Student: Which surface does this minibinder cover? The target is a PadR family transcriptional regulator from Actinomycetes.

Target sequence: MQEPTFLILTALAAEPAHGYGVIRAVETLSNGDVVLRPGTLYGALDRLAEQGLVEVDREEAIDGRLRRYYRLTDSGAAALAAQVARLRRNADAAEARLRRPAGGPALGPAQPGMA

Starting binder: MTEDERLIEGFFDRAMNLLPGSDRRSDREWRRELYAAARRTYAALRDPGDRAPLRRLFREFRAAYRAERAARAQ

Predicted complex (target, then binder):
């Protein structure tokens, strides 16, 4: 799963949101690192809807215009949860490698803090 | 939320609705509608500092429409 896609699903996990709301949420969640362009958002939502991970929640008439709200489906929530589990495993693996350089633990001292 | 932020969100909604689905709107009609929406929003902004965000969104929607149209011609 690509990072922009993960952030879009994360934004929708809290509550349904309209397109501009998703862009703002993704920017906030990423601390400004990911700023979605409207075309990128449109393409991502279209693909996620085709995959059954996102759907239109409702359409609302506001000041003579239509506002479309998107929501996470049950399948979308499951896909997001699976990605969270993968990211946690990868982060744990990276942290372990940073503590134990390749070359083995055989030279390590006694491990009193191993809990 | 400021009034200018509300106006920009309204432009975003109108522009998102113009991106193609089953609509067979001509390129001239699409550009006319997007330009008119942007012009109305630009004229209504109270803070000159909000003009740049609006121009950026307008350019990005124009690019998105051209990309979508090019993909359909394939």
């Amino acid at each position: 799963m690509q990072e922009p896609t993960f952030l879009i699903l994360t934004a929708l996990a809290a509550e349904p949101a309209h397109g501009y709301g998703v862009i703002r949420a993704v920017e906030t969640l990423s601390n400004g690192d990911v700023v979605l362009r409207p075309g990128t958002l449109y393409g991502a939502l279209d693909r996620l809807a085709e995959q059954g991970l996102v759907e239109v929640d409702r359409e609302e008439a506001i000041d003579g215009r239509l506002r479309r709200y998107y929501r996470l489906t049950d399948s979308g929530a499951a896909a997001l949860a699976a990605q969270v589990a993968r990211l946690r495993r990868n982060a744990d693996a990276a942290e372990a490698r940073l503590r134990r350089p390749a070359g083995g633990p055989a030279l390590g001292p006694a491990q009193p803090g191993m809990a | 939320m400021t009034e200018d932020e509300r106006l920009i969100e309204g432009f975003f909604d109108r522009a998102m609705n113009l991106l193609p689905g089953s609509d067979r709107r001509s390129d001239r009609e699409w550009r006319r509608e997007l330009y008119a929406a942007a012009r109305r929003t630009y004229a209504a902004l109270r803070d000159p500092g909000d003009r740049a965000p609006l121009r950026r969104l307008f350019r990005e929607f124009r690019a998105a429409y051209r990309a979508e149209r090019a993909a359909r011609a394939q």

Tutor: It covers a helical patch around target Tyr20, Pro38 and Tyr42, and an arginine-rich strand running from Arg65 to Arg68, using its first and third helices. All structures and binding effects here are computed, not measured.

Student: With the starting design as the baseline, what's the verdict on editing binder Arg14 to Glu?

Tutor: Neutral: predicted binding is about the same. In the first helix, Arg14 hydrogen-bonds to the backbone of target Asp63 but lies against the like-charged target Arg65. Glu forms a salt bridge with that arginine, while binder Asp13 loses its own, so the changes may cancel. Arg14 stays.

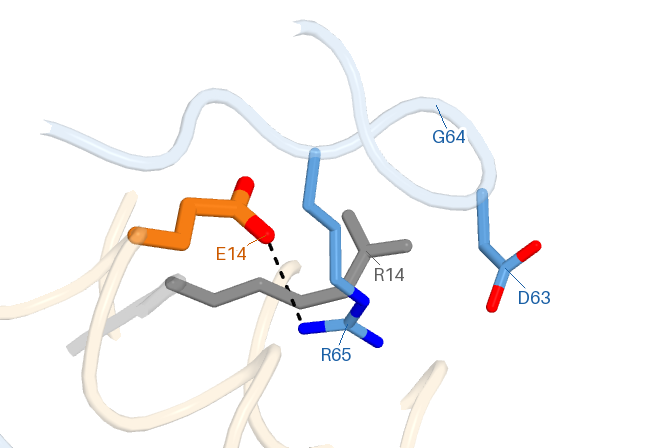
Arg14 to Glu near target Asp63 and Arg65, with the old side chain gray, the new one orange and target residues blue. The close-ups each come from a single predicted structure, whose polar contacts are dashed; the text goes by what most predictions agree on, which may be fewer bonds.

Student: Is Asn17 to Asp better, worse or a tie?

Tutor: Far worse, by prediction. Asn17, in the first helix, hydrogen-bonds to the backbone of target Leu66, and the variant has no reliable placement. Asp has a similar shape but cannot donate a hydrogen bond, which may be the problem.

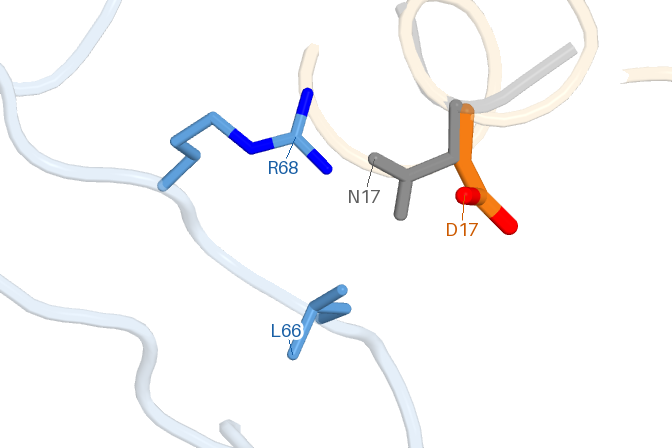
Asn17 to Asp beside target Leu66 and Arg68.

Student: Does binding rise after Arg14 to Gln, Leu19 to Val and Glu68 to Asp?

Tutor: No, it is predicted to fall. In the baseline, Arg14 meets target Asp63 and Arg65, Leu19 rests on target Tyr42, and Glu68 grazes that ring. All three replacements are shorter and may lose reach, but the pose is uncertain and their effects can't be separated.

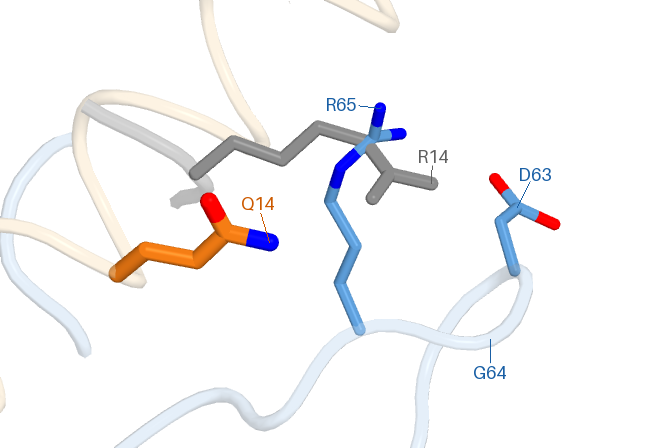
Arg14 to Gln with target Asp63, Gly64 and Arg65.

Student: True or false: Glu9 to Pro, Met16 to Leu and Glu60 to Lys would favor binding.

Tutor: False; they strongly disfavor it in the model, leaving no dependable pose. Glu9 ordinarily pairs with target Arg24 and Arg67, Met16 touches target Tyr42, and Glu60 lies against target Arg37 and Pro38. Proline removes a charge and may distort the first helix, while lysine could repel Arg37.

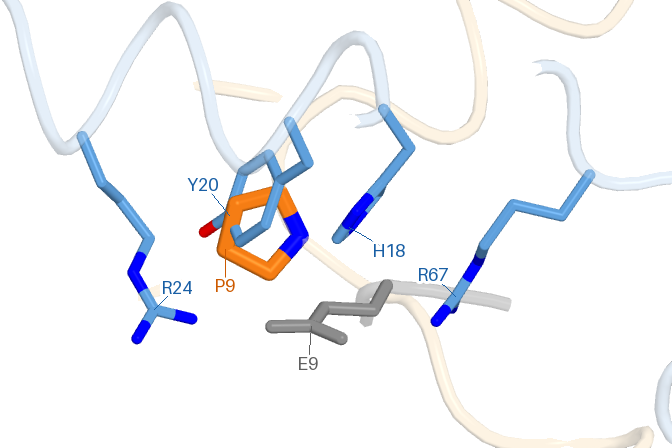
Glu9 to Pro, laid onto the baseline's pose, near target Tyr20, Arg24 and Arg67.

Student: What's the verdict on Arg6 to Ala, Ile8 to Val and Phe61 to Gly?

Tutor: Unfavorable, with much weaker predicted binding and no clear docking. Arg6 and Ile8 only brush the target, whereas Phe61 sits against target Pro38. Glycine removes that ring and may loosen the third helix, though this trial doesn't isolate it.

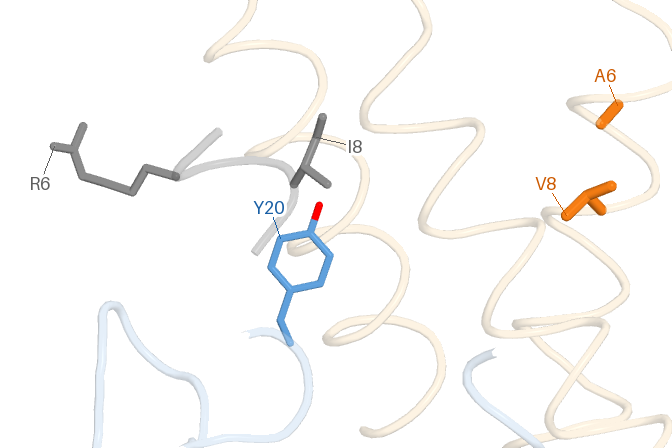
Arg6 to Ala and Ile8 to Val, overlaid on the baseline's pose, near target Tyr20.

Student: How would you tag Glu9 to His with Leu19 to Asp: better, worse or tie?

Tutor: Far worse, as modelled, and the new contacts are uncertain. Histidine lacks the negative charge Glu9 offers the target arginines, and aspartate puts a charge where Leu19 covers target Tyr42. Either could hurt.

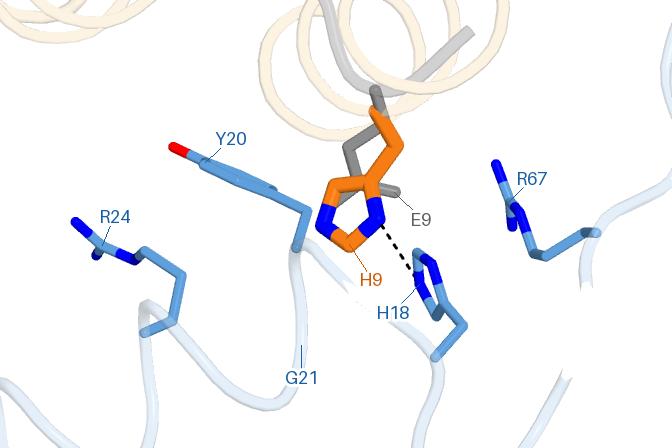
Glu9 to His among target His18, Tyr20, Arg24 and Arg67.

Student: Does binding rise with Glu9 to Thr and Asp13 to Leu?

Tutor: No, computed binding falls steeply, with no trustworthy pose. Asp13 forms salt bridges with target Arg65 and Arg67, a helical turn from Glu9. Removing both acids probably leaves this positive surface poorly matched.

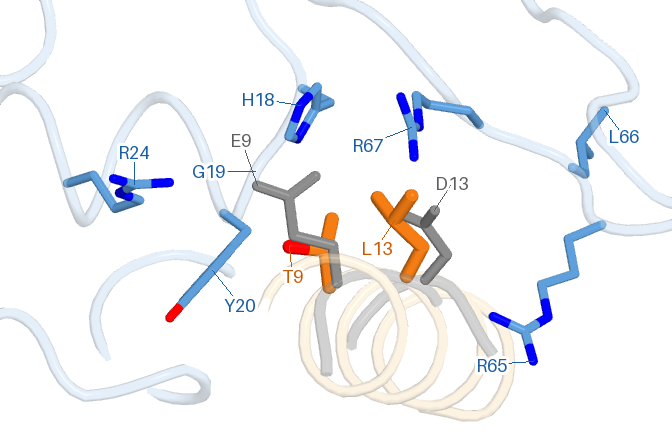
Glu9 to Thr and Asp13 to Leu near target Arg24, Arg65 and Arg67.

Student: True or false: Pro20 to Ala would favor binding over the baseline.

Tutor: True, according to the prediction, and Ala20 joins the baseline. Proline skims target Tyr42; alanine skims both that and target Arg68. Such light contacts explain little. Alanine restores a backbone hydrogen-bond donor, so it may steady the end of the first helix.

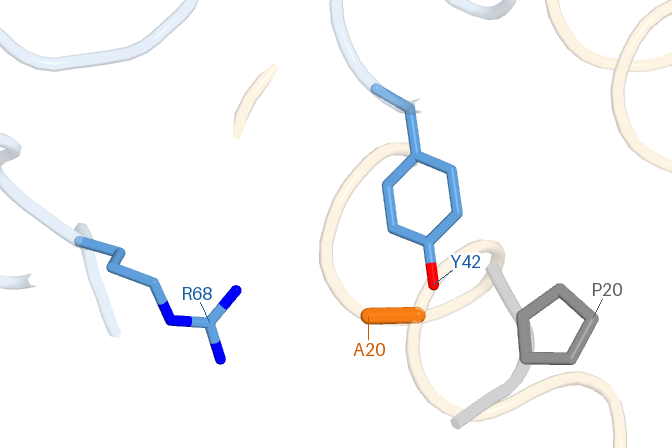
Pro20 to Ala beside target Tyr42 and Arg68.

Student: What's the verdict on Phe12 to Tyr with Met16 to Phe?

Tutor: Unfavorable: expected binding is far weaker. Phe12, in the first helix, nestles among target Gly19, Tyr20, Ile23 and Pro38, and tyrosine loses Pro38. Phe16 keeps target Tyr42 and adds Leu41 and Tyr70. Hydrogen bonds to target His18 appear, but links to target Arg24 and Asp63 vanish. The added bulk may shift the helix.

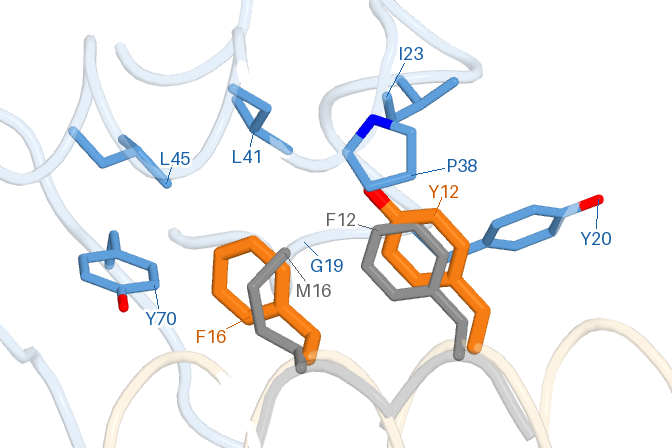
Phe12 to Tyr and Met16 to Phe with target Tyr20, Pro38, Leu41 and Tyr70.

Student: Better, worse or tie for Glu9 to Asn with Phe12 to Leu?

Tutor: Much worse in the prediction, with no settled placement. Asparagine can't reproduce Glu9's salt bridges, and leucine may fill the hollow by target Ile23 and Pro38 less well than a flat ring.

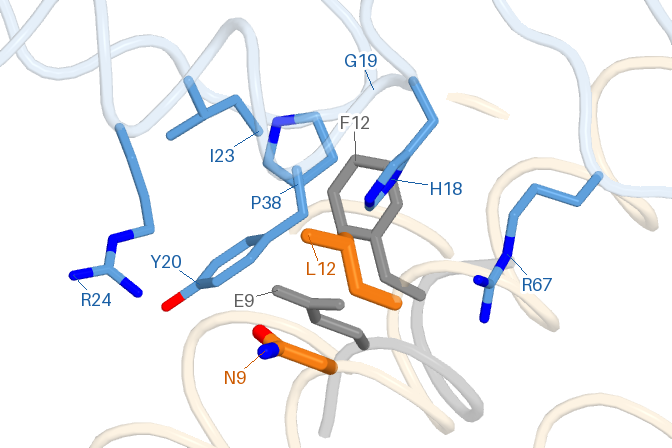
Glu9 to Asn and Phe12 to Leu near target Tyr20, Ile23, Arg24 and Arg67.

Student: Does binding rise after Leu45 to Ile and Ala63 to Glu?

Tutor: Yes, predicted binding rises, and both edits enter the baseline. Binder position 45, in a loop, has no lasting target contact either way. Ala63 has none either, but Glu63 reaches from the third helix to form a salt bridge with target Arg37. That is a plausible cause, although neither edit is tried alone.

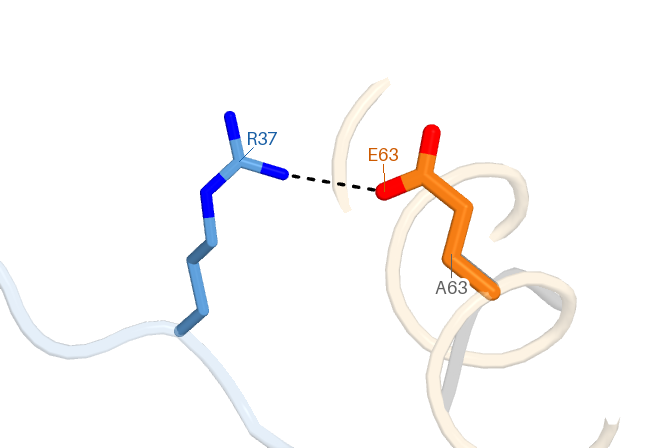
Ala63 to Glu beside target Arg37.

Student: True or false: Phe12 to Trp would favor binding.

Tutor: False; it is expected to disfavor binding strongly. The larger ring gains target Leu41 but loses target Pro38, which binder Met16 now touches. Since this edit comes alone, it suggests the hollow is selective about ring size and shape.

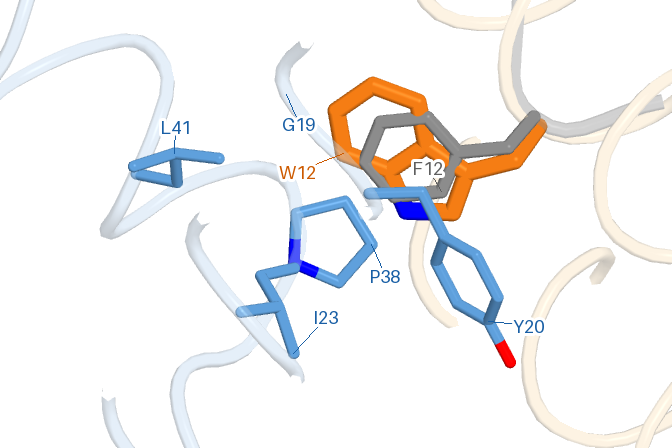
Phe12 to Trp among target Gly19, Tyr20, Ile23, Pro38 and Leu41.

Student: What's the verdict on Arg14 to Glu in the present baseline?

Tutor: Neutral, with modelled binding essentially unchanged. Glu14 again pairs with target Arg65, while binder Asp13 loses that partner and the bond to target Asp63 disappears. A new salt bridge may add little when it displaces another. Arg14 remains.

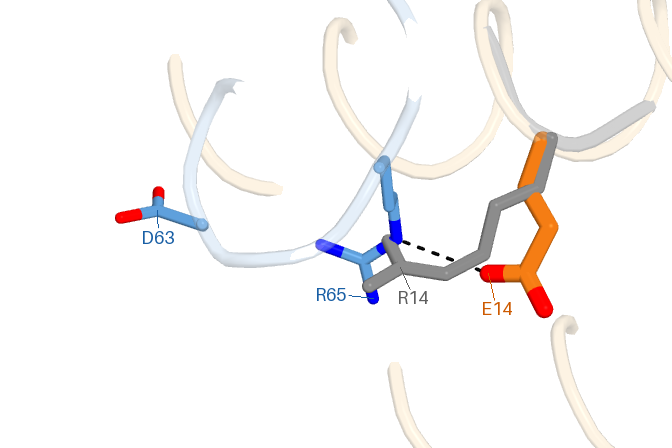
Arg14 to Glu next to target Asp63 and Arg65.

Student: Tag Gly10 to Ala, Pro53 to Thr and Glu68 to Tyr: better, worse or tie?

Tutor: Better, by prediction, so all three carry forward. Gly10 only grazes target Arg65 and Arg67, whereas alanine settles against Arg65. Thr53 gains a faint touch on target Tyr20, and Tyr68 gives up a faint one on target Tyr42. Replacing glycine and proline may also stabilize the helices, but no single edit can take the credit.

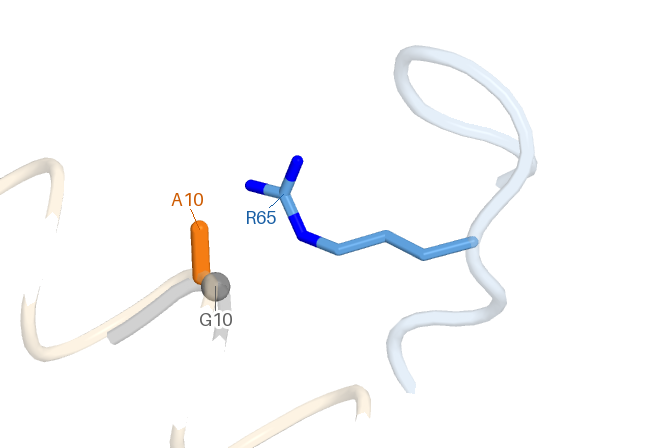
Gly10 to Ala beside target Arg65.

Student: Does binding rise after Phe12 to His and Glu60 to Asp?

Tutor: No, it drops sharply in the model. The smaller, more polar histidine loses target Pro38 and Leu41, both of which Phe12 now reaches. Asp60 keeps glutamate's neighbors and adds a salt bridge to target Arg37, so poorer filling of the hollow seems the likelier cause.

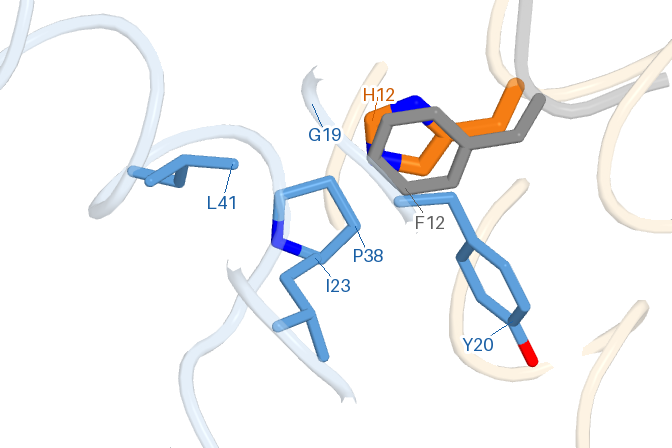
Phe12 to His with target Tyr20, Ile23, Pro38 and Leu41.

Student: True or false: Asn17 to Met with Glu63 to Tyr would favor binding.

Tutor: False; predicted binding is far weaker. Methionine lies against target Leu66 and Arg68 without the backbone hydrogen bond, and tyrosine gives up the bridge to target Arg37. Binder Asp13 also loses target Arg65, and Arg14 loses target Asp63. The added packing apparently can't replace these polar links.

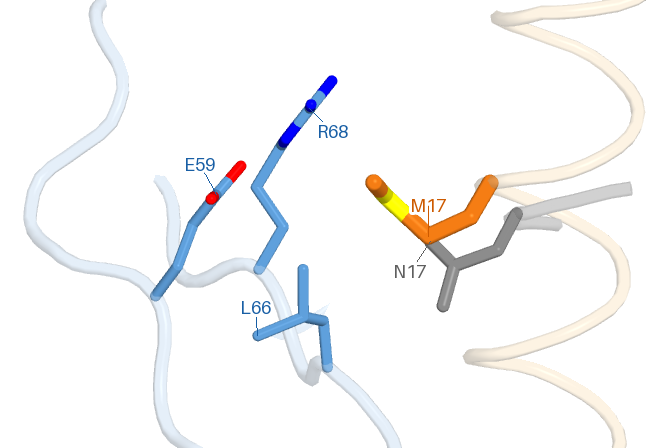
Asn17 to Met near target Glu59, Leu66 and Arg68.

Student: What's the verdict on Asn17 to Asp, Ala20 to Glu and Glu63 to Ala?

Tutor: Very unfavorable for computed binding, with an unresolved pose. The edits remove the likely donor to target Leu66, put charge where Ala20 now rests on target Tyr42, and take away the acid paired with target Arg37. Given its earlier result alone, Asp17 might suffice to explain this.

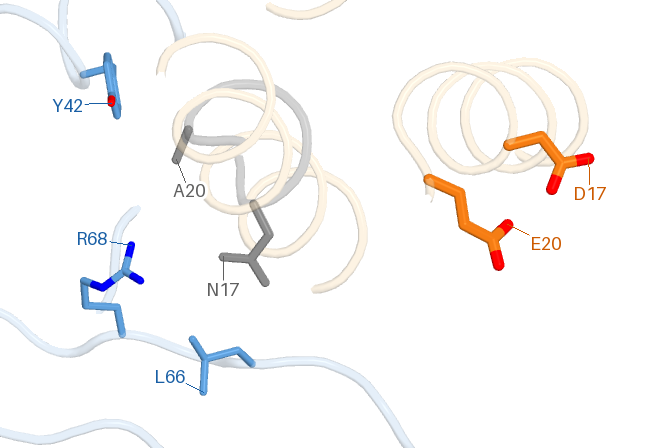
Asn17 to Asp and Ala20 to Glu, laid onto the baseline's pose, near target Tyr42, Leu66 and Arg68.

Student: Is Phe12 to Ile with Met16 to Asp better, worse or a tie?

Tutor: Far worse, as predicted, and the binder can't be placed reliably. Branched isoleucine probably fits Phe12's hollow poorly, while aspartate replaces the flexible, nonpolar chain on target Tyr42 with a short, charged one.

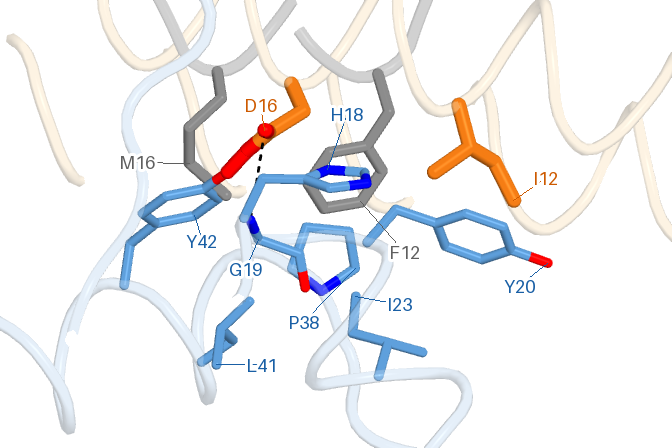
Phe12 to Ile and Met16 to Asp near target Tyr20, Ile23, Pro38 and Tyr42.

Student: Which design comes out best overall?

Tutor: The one carrying Gly10 to Ala, Pro20 to Ala, Leu45 to Ile, Pro53 to Thr, Ala63 to Glu and Glu68 to Tyr. It is predicted to bind far better than the start, with a confidently modelled interface.

Final binder: MTEDERLIEAFFDRAMNLLAGSDRRSDREWRRELYAAARRTYAAIRDPGDRATLRRLFREFREAYRAYRAARAQ

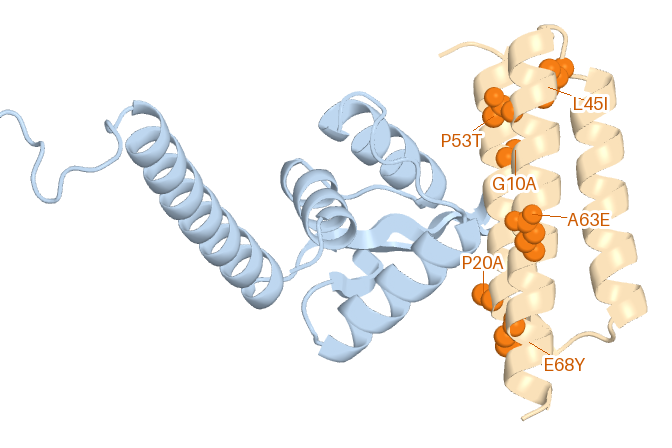
The final complex, with the target pale blue, the binder pale orange and side chains that differ from the start as orange spheres.

Student: What does this target want from a binder?

Tutor: The predictions favor Phe12 in the hollow between target Tyr20 and Pro38, and Asn17 bonding to the backbone of target Leu66. Single edits support both. Combined edits suggest keeping acids at binder positions 9, 13 and 63 for the target's arginines, nonpolar Met16 and Leu19 on target Tyr42, and Phe61 on target Pro38. Small, helix-friendly alanine is favored at binder position 20 and possibly 10, while position 14 accepts Arg or Glu.

They disfavor resizing the ring at binder position 12 or losing the amide at 17. Less certainly, they also disfavor removing those acids, placing charge against target Tyr42, and introducing proline or glycine into the contacting helices.